A methionine on a loop just beyond a β-strand marks this site on a metallopeptidase family protein from Microbacteriaceae. The strand offers backbone hydrogen bonds, and a neighbouring helix presents both charged and nonpolar side chains.

The target sequence is: MNTRRDLFEATVRASADYLVDLWPHELASLTIDVLPMPDQPEQVEGVARWRVVPSRMRVVLFRIPIERMSRLHRDDDWHRRLMVESCVFRAVGELIGKDPWELAPDRFRHG

The starting minibinder, of 63 residues, is: LRRLRSRYGVDIVVISPNPGDPEEELQRIMDADGVDYIAAVRRWQERNGPALRRRVRERWAAA

Structure prediction before any mutation:
């Protein structure tokens, strides 16, 4: 059992459910693949953290690059969850063409 | 290959790190070759990327 990996997977699941509850029609066929690493270079600066495949309504998350984000900040469970959630929101937003604050307005304002 | 189903039915598929832990291999590359993380990822991809892509294709073909 890997507690960090379990936290990553639980956060992905919770974030995905949060978004589908808000956008049930837009995300009805959403699938998420979790890969340990990007399998090939992406057209991004540095190491890619996700890839979207709009034709399949698919987000591919790259676990190790995402987990490494939290090591650049405070590396506790709260920050790890926040980083993973942020990546899911940004990847899904990219998939359906919404900015994160459009996608999850309650997460980006009080109330 | 592990499949997680969320509360609202989102299909989440976790592709395991196989044959080893890429995080440990990346550290070994950085140490042995004297390269930074980005360069180590590139070398990891050259060695392991084709096999990982095949596993992804097999998963997508089965779906």
């Amino acid at each position: 059992m890997n507690t960090r990996r379990d936290l990553f997977e639980a956060t992905v699941r919770a974030s995905a459910d949060y978004l589908v509850d808000l956008w049930p029609h837009e995300l009805a066929s959403l699938t998420i693949d979790v890969l340990p690493m990007p399998d090939q270079p992406e057209q991004v600066e540095g190491v890619a953290r996700w890839r979207v495949v709009p034709s399949r309504m698919r987000v591919v998350l790259f676990r190790i690059p995402i987990e490494r984000m939290s090591r650049l900040h405070r590396d506790d469970d709260w920050h790890r969850r926040l980083m993973v959630e942020s990546c899911v929101f940004r990847a899904v937003g990219e998939l359906i063409g919404k900015d994160p604050w459009e996608l999850a307005p309650d997460r980006f304002r009080h109330g | 290959l592990r499949r997680l189903r969320s509360r609202y039915g989102v299909d989440i598929v976790v592709i395991s790190p196989n044959p080893g832990d890429p995080e440990e291999e990346l550290q070994r590359i950085m140490d042995a070759d004297g390269v930074d993380y980005i360069a180590a990822v590139r070398r990891w991809q050259e060695r392991n990327g084709p096999a990982l892509r095949r596993r992804v294709r097999e998963r997508w073909a089965a779906a």

All structures and changes in binding described here are computed rather than measured.

The binder's second strand pairs with target I32 and V34, while the loop before it lies along the target helix bearing R13 and D17. The binder's two helices gather around the methionine, target M37. Each round makes one or more swaps in the parent sequence, the best design so far. Residues belong to the binder unless marked as the target's.

In the first round, V41A is predicted to leave the binder about as potent as the parent sequence. This second-helix valine touches target M37 and V47, whereas alanine reaches only the latter. New contacts from W44 and L52 to target P36 may offset the loss.

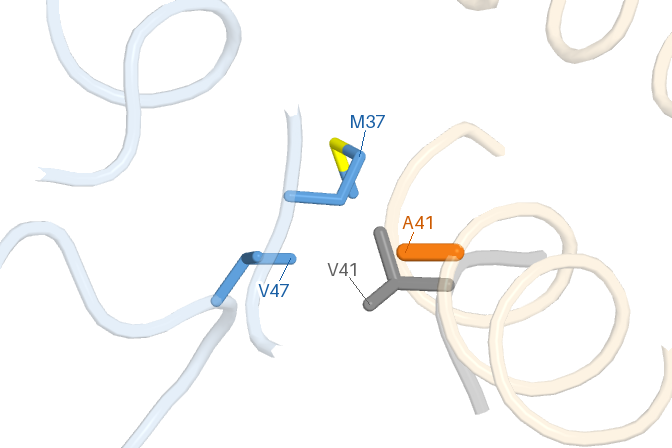
V41A beside target M37 and V47, with the old side chain gray, the new one orange and target residues blue. Each close-up shows one of several predicted models, with close polar atoms joined by dashes; the text counts only contacts that most of the models share.

The variant carrying I15L and R53E is modelled as neither stronger nor weaker. Leucine preserves the backbone pairing with target V34 and the packing against target L35. Position 53, in the second helix, trades a hydrogen bond to the backbone of target D39 for one to target Q40, apparently an even exchange.

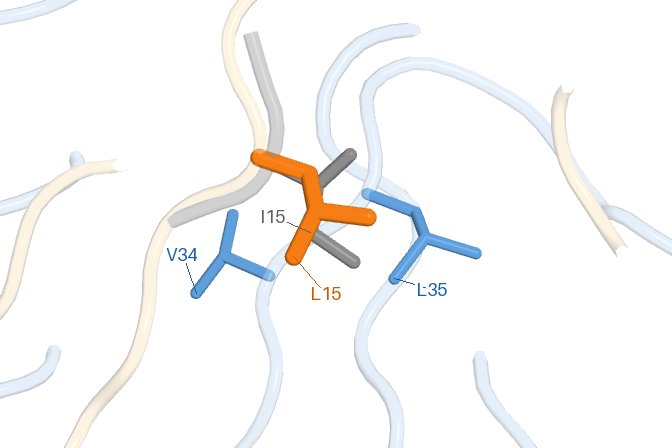
I15L with target V34 and L35.

Following Y8N and I38H, the binder is expected to hold about as tightly as before. In the loop, asparagine keeps the hydrogen bonds that tyrosine makes to target D17 and D21, suggesting that the ring is dispensable. Histidine extends the second helix's contact from target G46 to V47, without evident benefit.

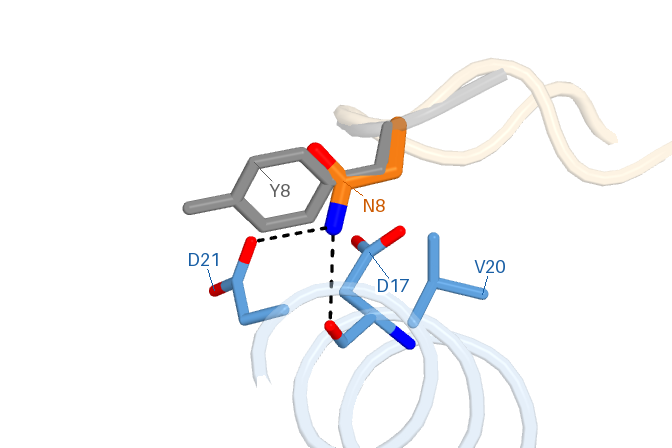
Y8N with target D17, V20 and D21.

Consider next A39E, which makes little difference to predicted binding. Neither alanine nor glutamate at this second-helix position has a lasting contact with the target, so the added charge has no apparent partner there.

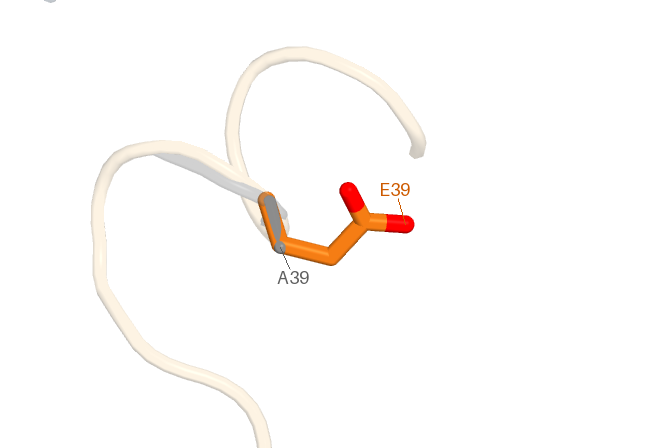
A39E, with no target residue near enough to draw.

Together, I12W and Q45N leave computed potency roughly unchanged. On the second strand, tryptophan still lies against target R13 and I32 but exchanges target V12 for A16. The shorter asparagine keeps a hydrogen bond to the backbone of target P38 while withdrawing from target D39, Q40 and P41. Either both swaps are tolerated or their effects cancel.

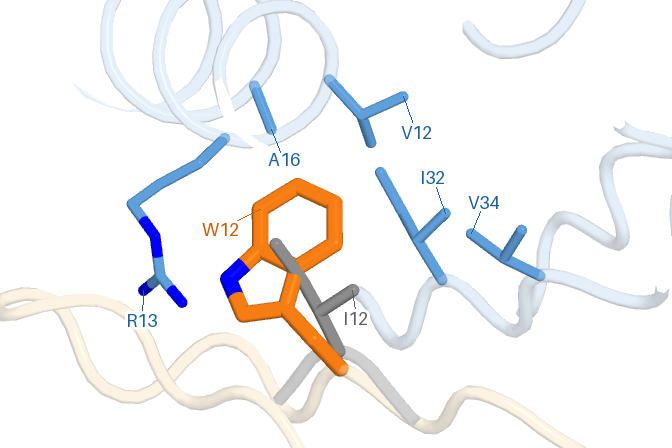
I12W among target V12, R13, A16, I32 and V34.

Built from the same parent sequence, the V10I and I38F variant has similar predicted affinity. Isoleucine retains the loop's contact with target A16 and V20 but loses target L30 and I32, while phenylalanine adds target V47. The extra nonpolar bulk seems only to redistribute the packing.

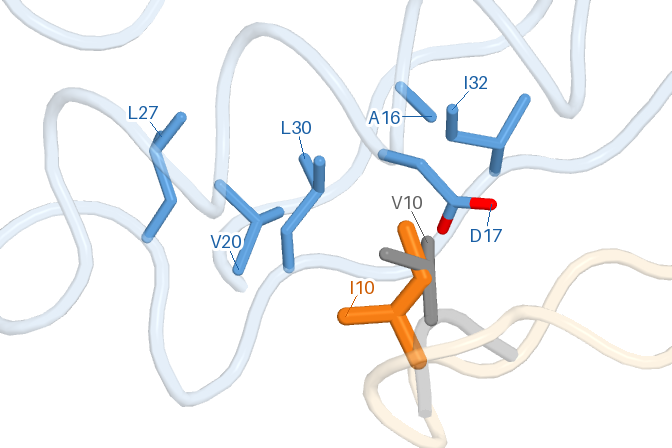
V10I near target A16, V20, L30 and I32.

With I15L alone, modelled binding is about as tight as that of the parent sequence. The backbone bond to target V34 and the contact with target L35 both persist, so the two isomers appear interchangeable on this strand.

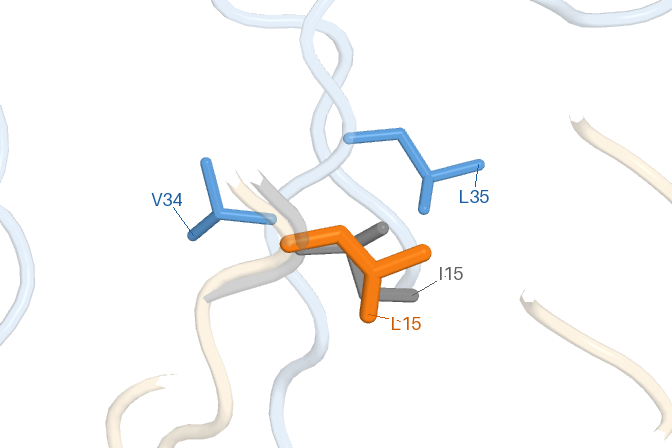
I15L alongside target V34 and L35.

A larger swap at that position, I15W, hurts predicted binding. Tryptophan maintains the strand pairing and adds a hydrogen bond to target D33, but R59 loses its salt bridge to that aspartate. The indole may be too bulky for a space that suits isoleucine or leucine.

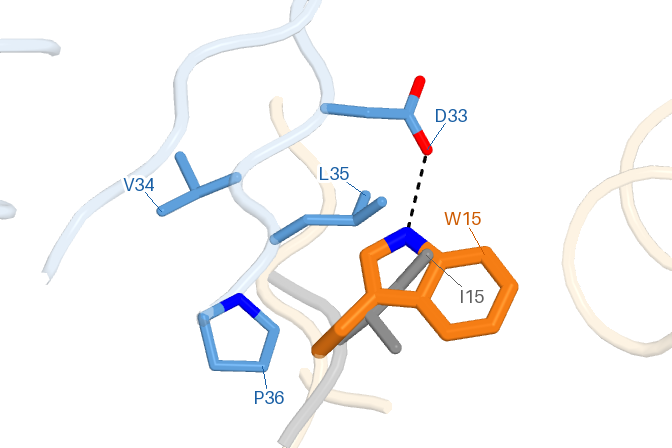
I15W with target D33, V34, L35 and P36.

Combining I15L with V56S is predicted to render the binder less potent. Leucine behaves as before, but serine gives up the contact that valine makes from the second helix to target L35. Since I15L alone is neutral, V56S is the likely cause, probably because a small polar group covers the target's leucine poorly.

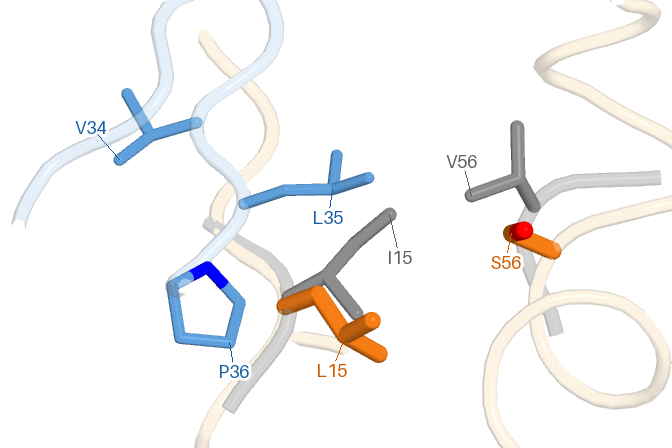
I15L and V56S with target V34, L35 and P36.

The Y37Q variant is computed to be neither a stronger nor a weaker binder. Tyrosine in the second helix rests on target V47 and R68, whereas glutamine meets target M69. Meanwhile I38 takes up contact with target V47, which may compensate. The starting design remains the parent sequence.

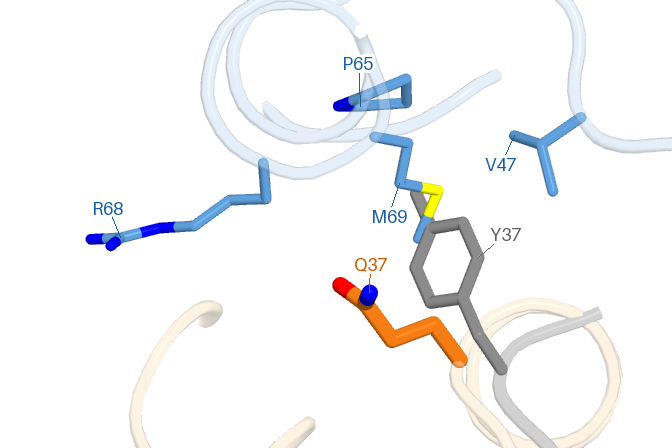
Y37Q with target V47, P65, R68 and M69.

Following D21E and V41M, the binder is expected to bind more tightly. The loop aspartate only grazes target I64, while the longer glutamate forms a salt bridge with target R5. Methionine keeps valine's contacts with target M37 and V47 and extends to target P65, as suits a flexible nonpolar chain on an uneven surface. Either swap could be responsible, and both enter the parent sequence.

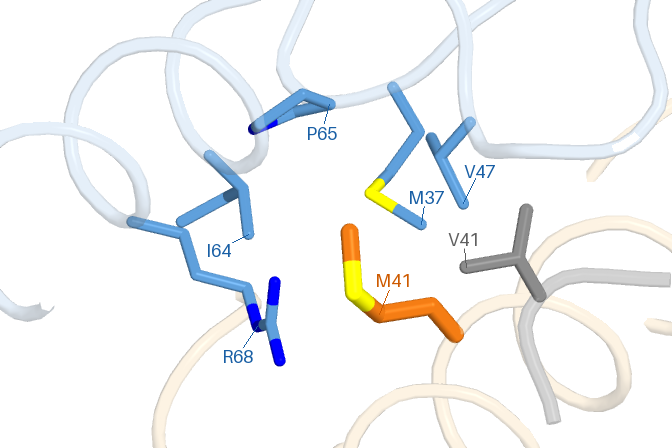
V41M among target M37, V47, I64, P65 and R68.

Turning to the first helix, M30A weakens predicted binding. Neither residue makes sustained contact with the target, so the interface does not explain the result. The methionine may instead support the binder's own fold.

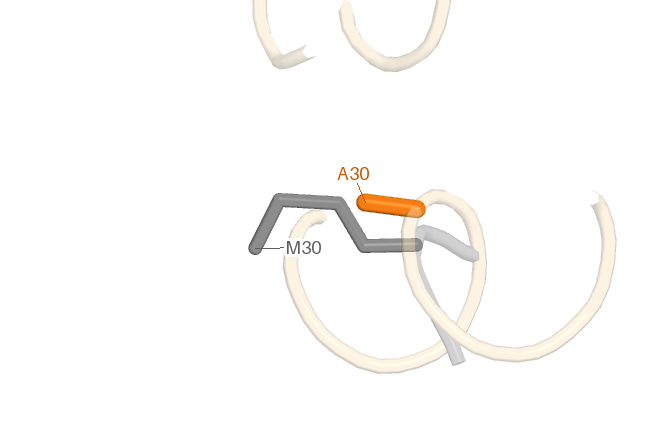
M30A, with no target residue within drawing distance.

Q45L renders the modelled binder less potent than the parent sequence. Glutamine here touches target M37 and hydrogen-bonds to the backbone of target P38. Leucine cannot form that bond and settles against target D39, Q40 and P41, while M41 loses target V47 and P65. The amide may help to seat the second helix on this loop.

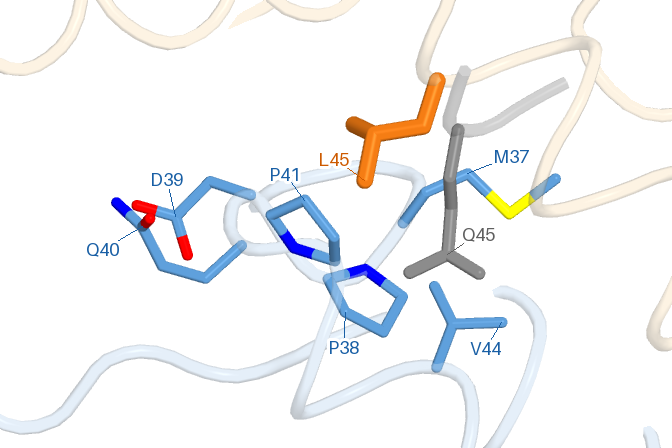
Q45L with target M37, P38, D39, Q40 and P41.

The R28A and M41V variant is, by prediction, a weaker binder than the parent sequence. Position 28, in the first helix, has no stable target contact in either form, while the return to valine forfeits target P65. This fits a contribution from M41, although an indirect effect of R28A cannot be excluded.

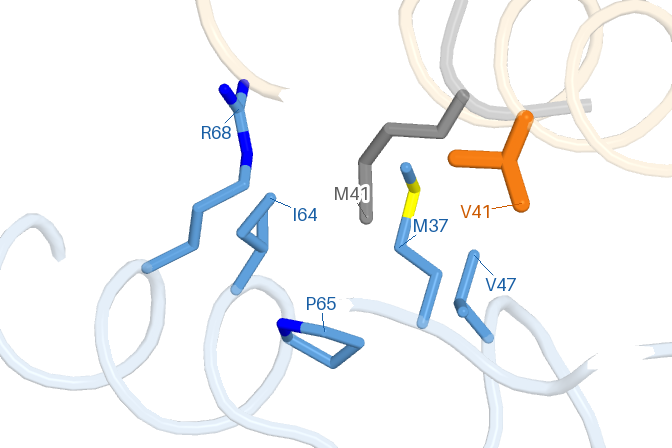
M41V with target M37, V47, I64, P65 and R68.

After S6T, the binder is expected to grip the target more tightly. Threonine preserves the loop's hydrogen bond to target D17 and also packs against target R13, which serine in the parent sequence does not. Its extra methyl group plausibly meets the aliphatic part of the arginine. S6T joins the parent sequence.

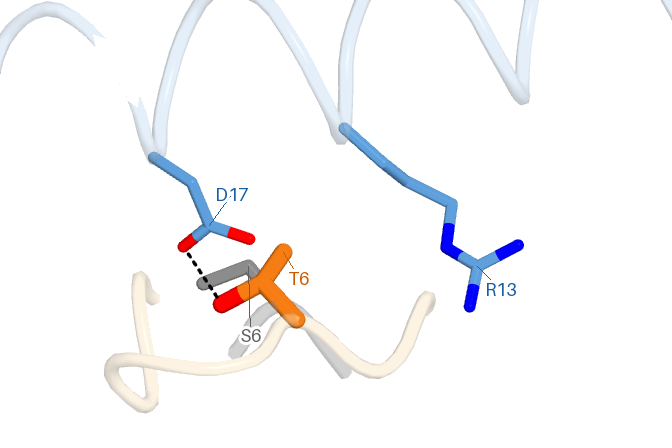
S6T with target R13 and D17.

Consider P19D, which leaves computed binding essentially unchanged. Neither residue engages the target consistently from this loop after the second strand, and the rigidity of proline seems unnecessary. The swap is not carried forward.

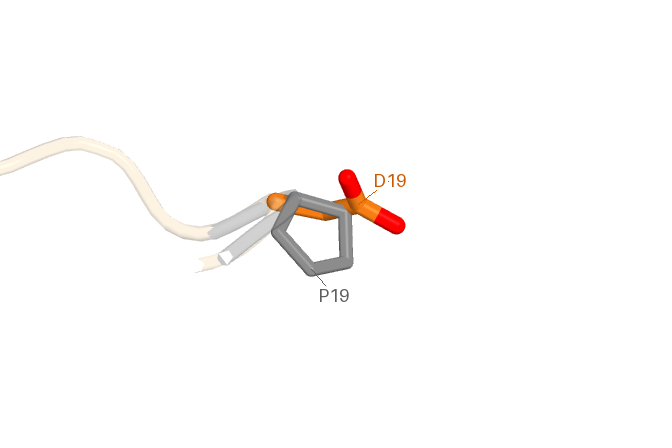
P19D, with no target residue close enough to show.

P22L with R59K is predicted to render the binder far less potent. At the start of the first helix, leucine abandons proline's contact with target P36 for target I64. Lysine gains a salt bridge to target D33 but stays near the like-charged target R58, and Y8 loses its hydrogen bond to target D21. Removing the proline may unsettle the helix, though the two swaps cannot be separated.

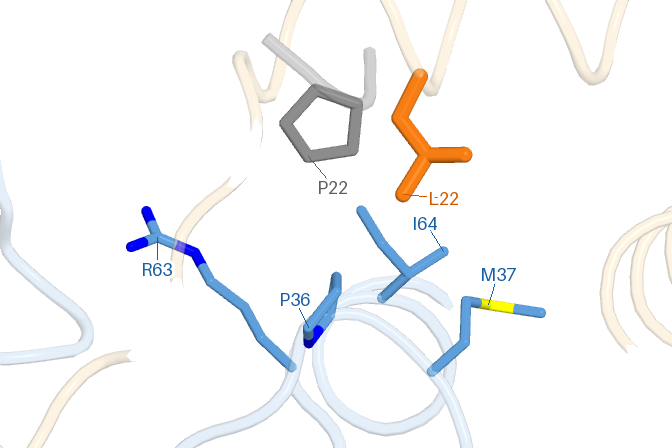
P22L with target P36, M37, R63 and I64.

The I15V and R59V variant is modelled as a much weaker binder. V15 retains the strand pairing and target L35 but no longer touches target D33, and V59 scarcely reaches target D33 or R58. Shortening both side chains may leave this part of the target strand poorly covered, despite removing a like-charge pairing. Neither swap is tested alone.

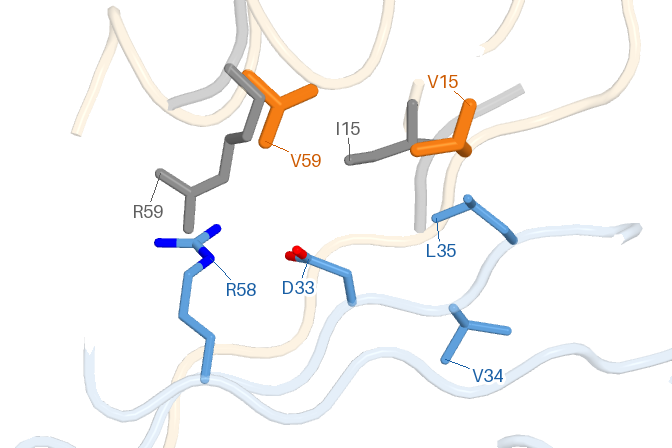
I15V and R59V with target D33, V34, L35 and R58.

Following Q45L, now in the parent sequence containing T6, the binder is expected to bind far less tightly. Leucine again leaves target M37 for target D39 and P41, while M41 loses target P65 and I38 loses target R68. Glutamine shows no hydrogen bond to the target in this background, so disturbed packing along the helix is the inference that better fits both rounds.

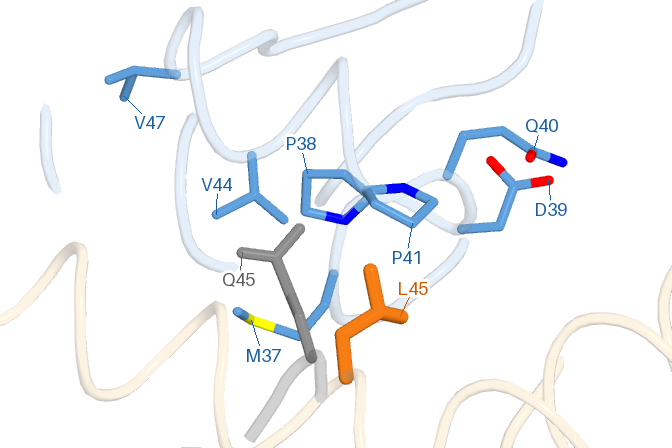
Q45L near target M37, P38, D39, P41 and V47.

The best design overall carries S6T, D21E and V41M, and its predicted binding is far better than that of the starting design. Its sequence is: LRRLRTRYGVDIVVISPNPGEPEEELQRIMDADGVDYIAAMRRWQERNGPALRRRVRERWAAA

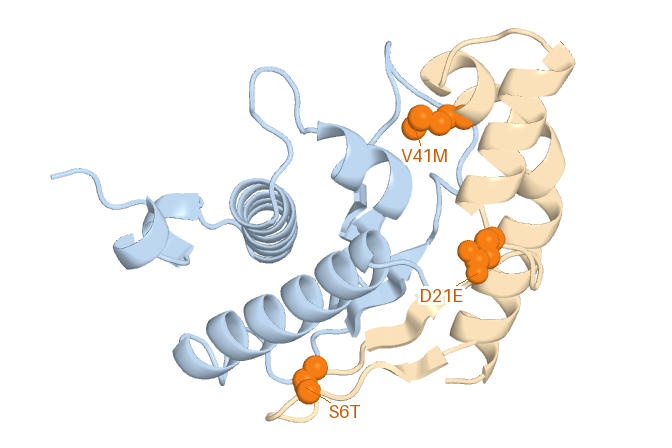
The final complex, with the target pale blue, the binder pale orange and side chains that differ from the start as orange spheres.

The final interface is modelled with confidence, and the predictions favor a binder that pairs the backbone of positions 11, 13 and 15 with target I32 and V34. Over target L35 they prefer aliphatic side chains: isoleucine or leucine at 15 and valine at 56. Against target R13 and D17 they favor threonine at 6, the only gain traced to a single swap, with a hydrogen-bonding residue nearby at 8. Around target M37 they favor glutamine at 45 and methionine at 41. The methionine shares its credit with glutamate at 21, although that residue's salt bridge does not persist in the final model.

The predictions argue against tryptophan at 15, serine at 56 and leucine at 45, and strongly against P22L with R59K or I15V with R59V. Away from the interface, they tolerate acidic residues at 19 and 39 but disfavor alanine at 30, so a side chain that does not touch the target may still be worth keeping.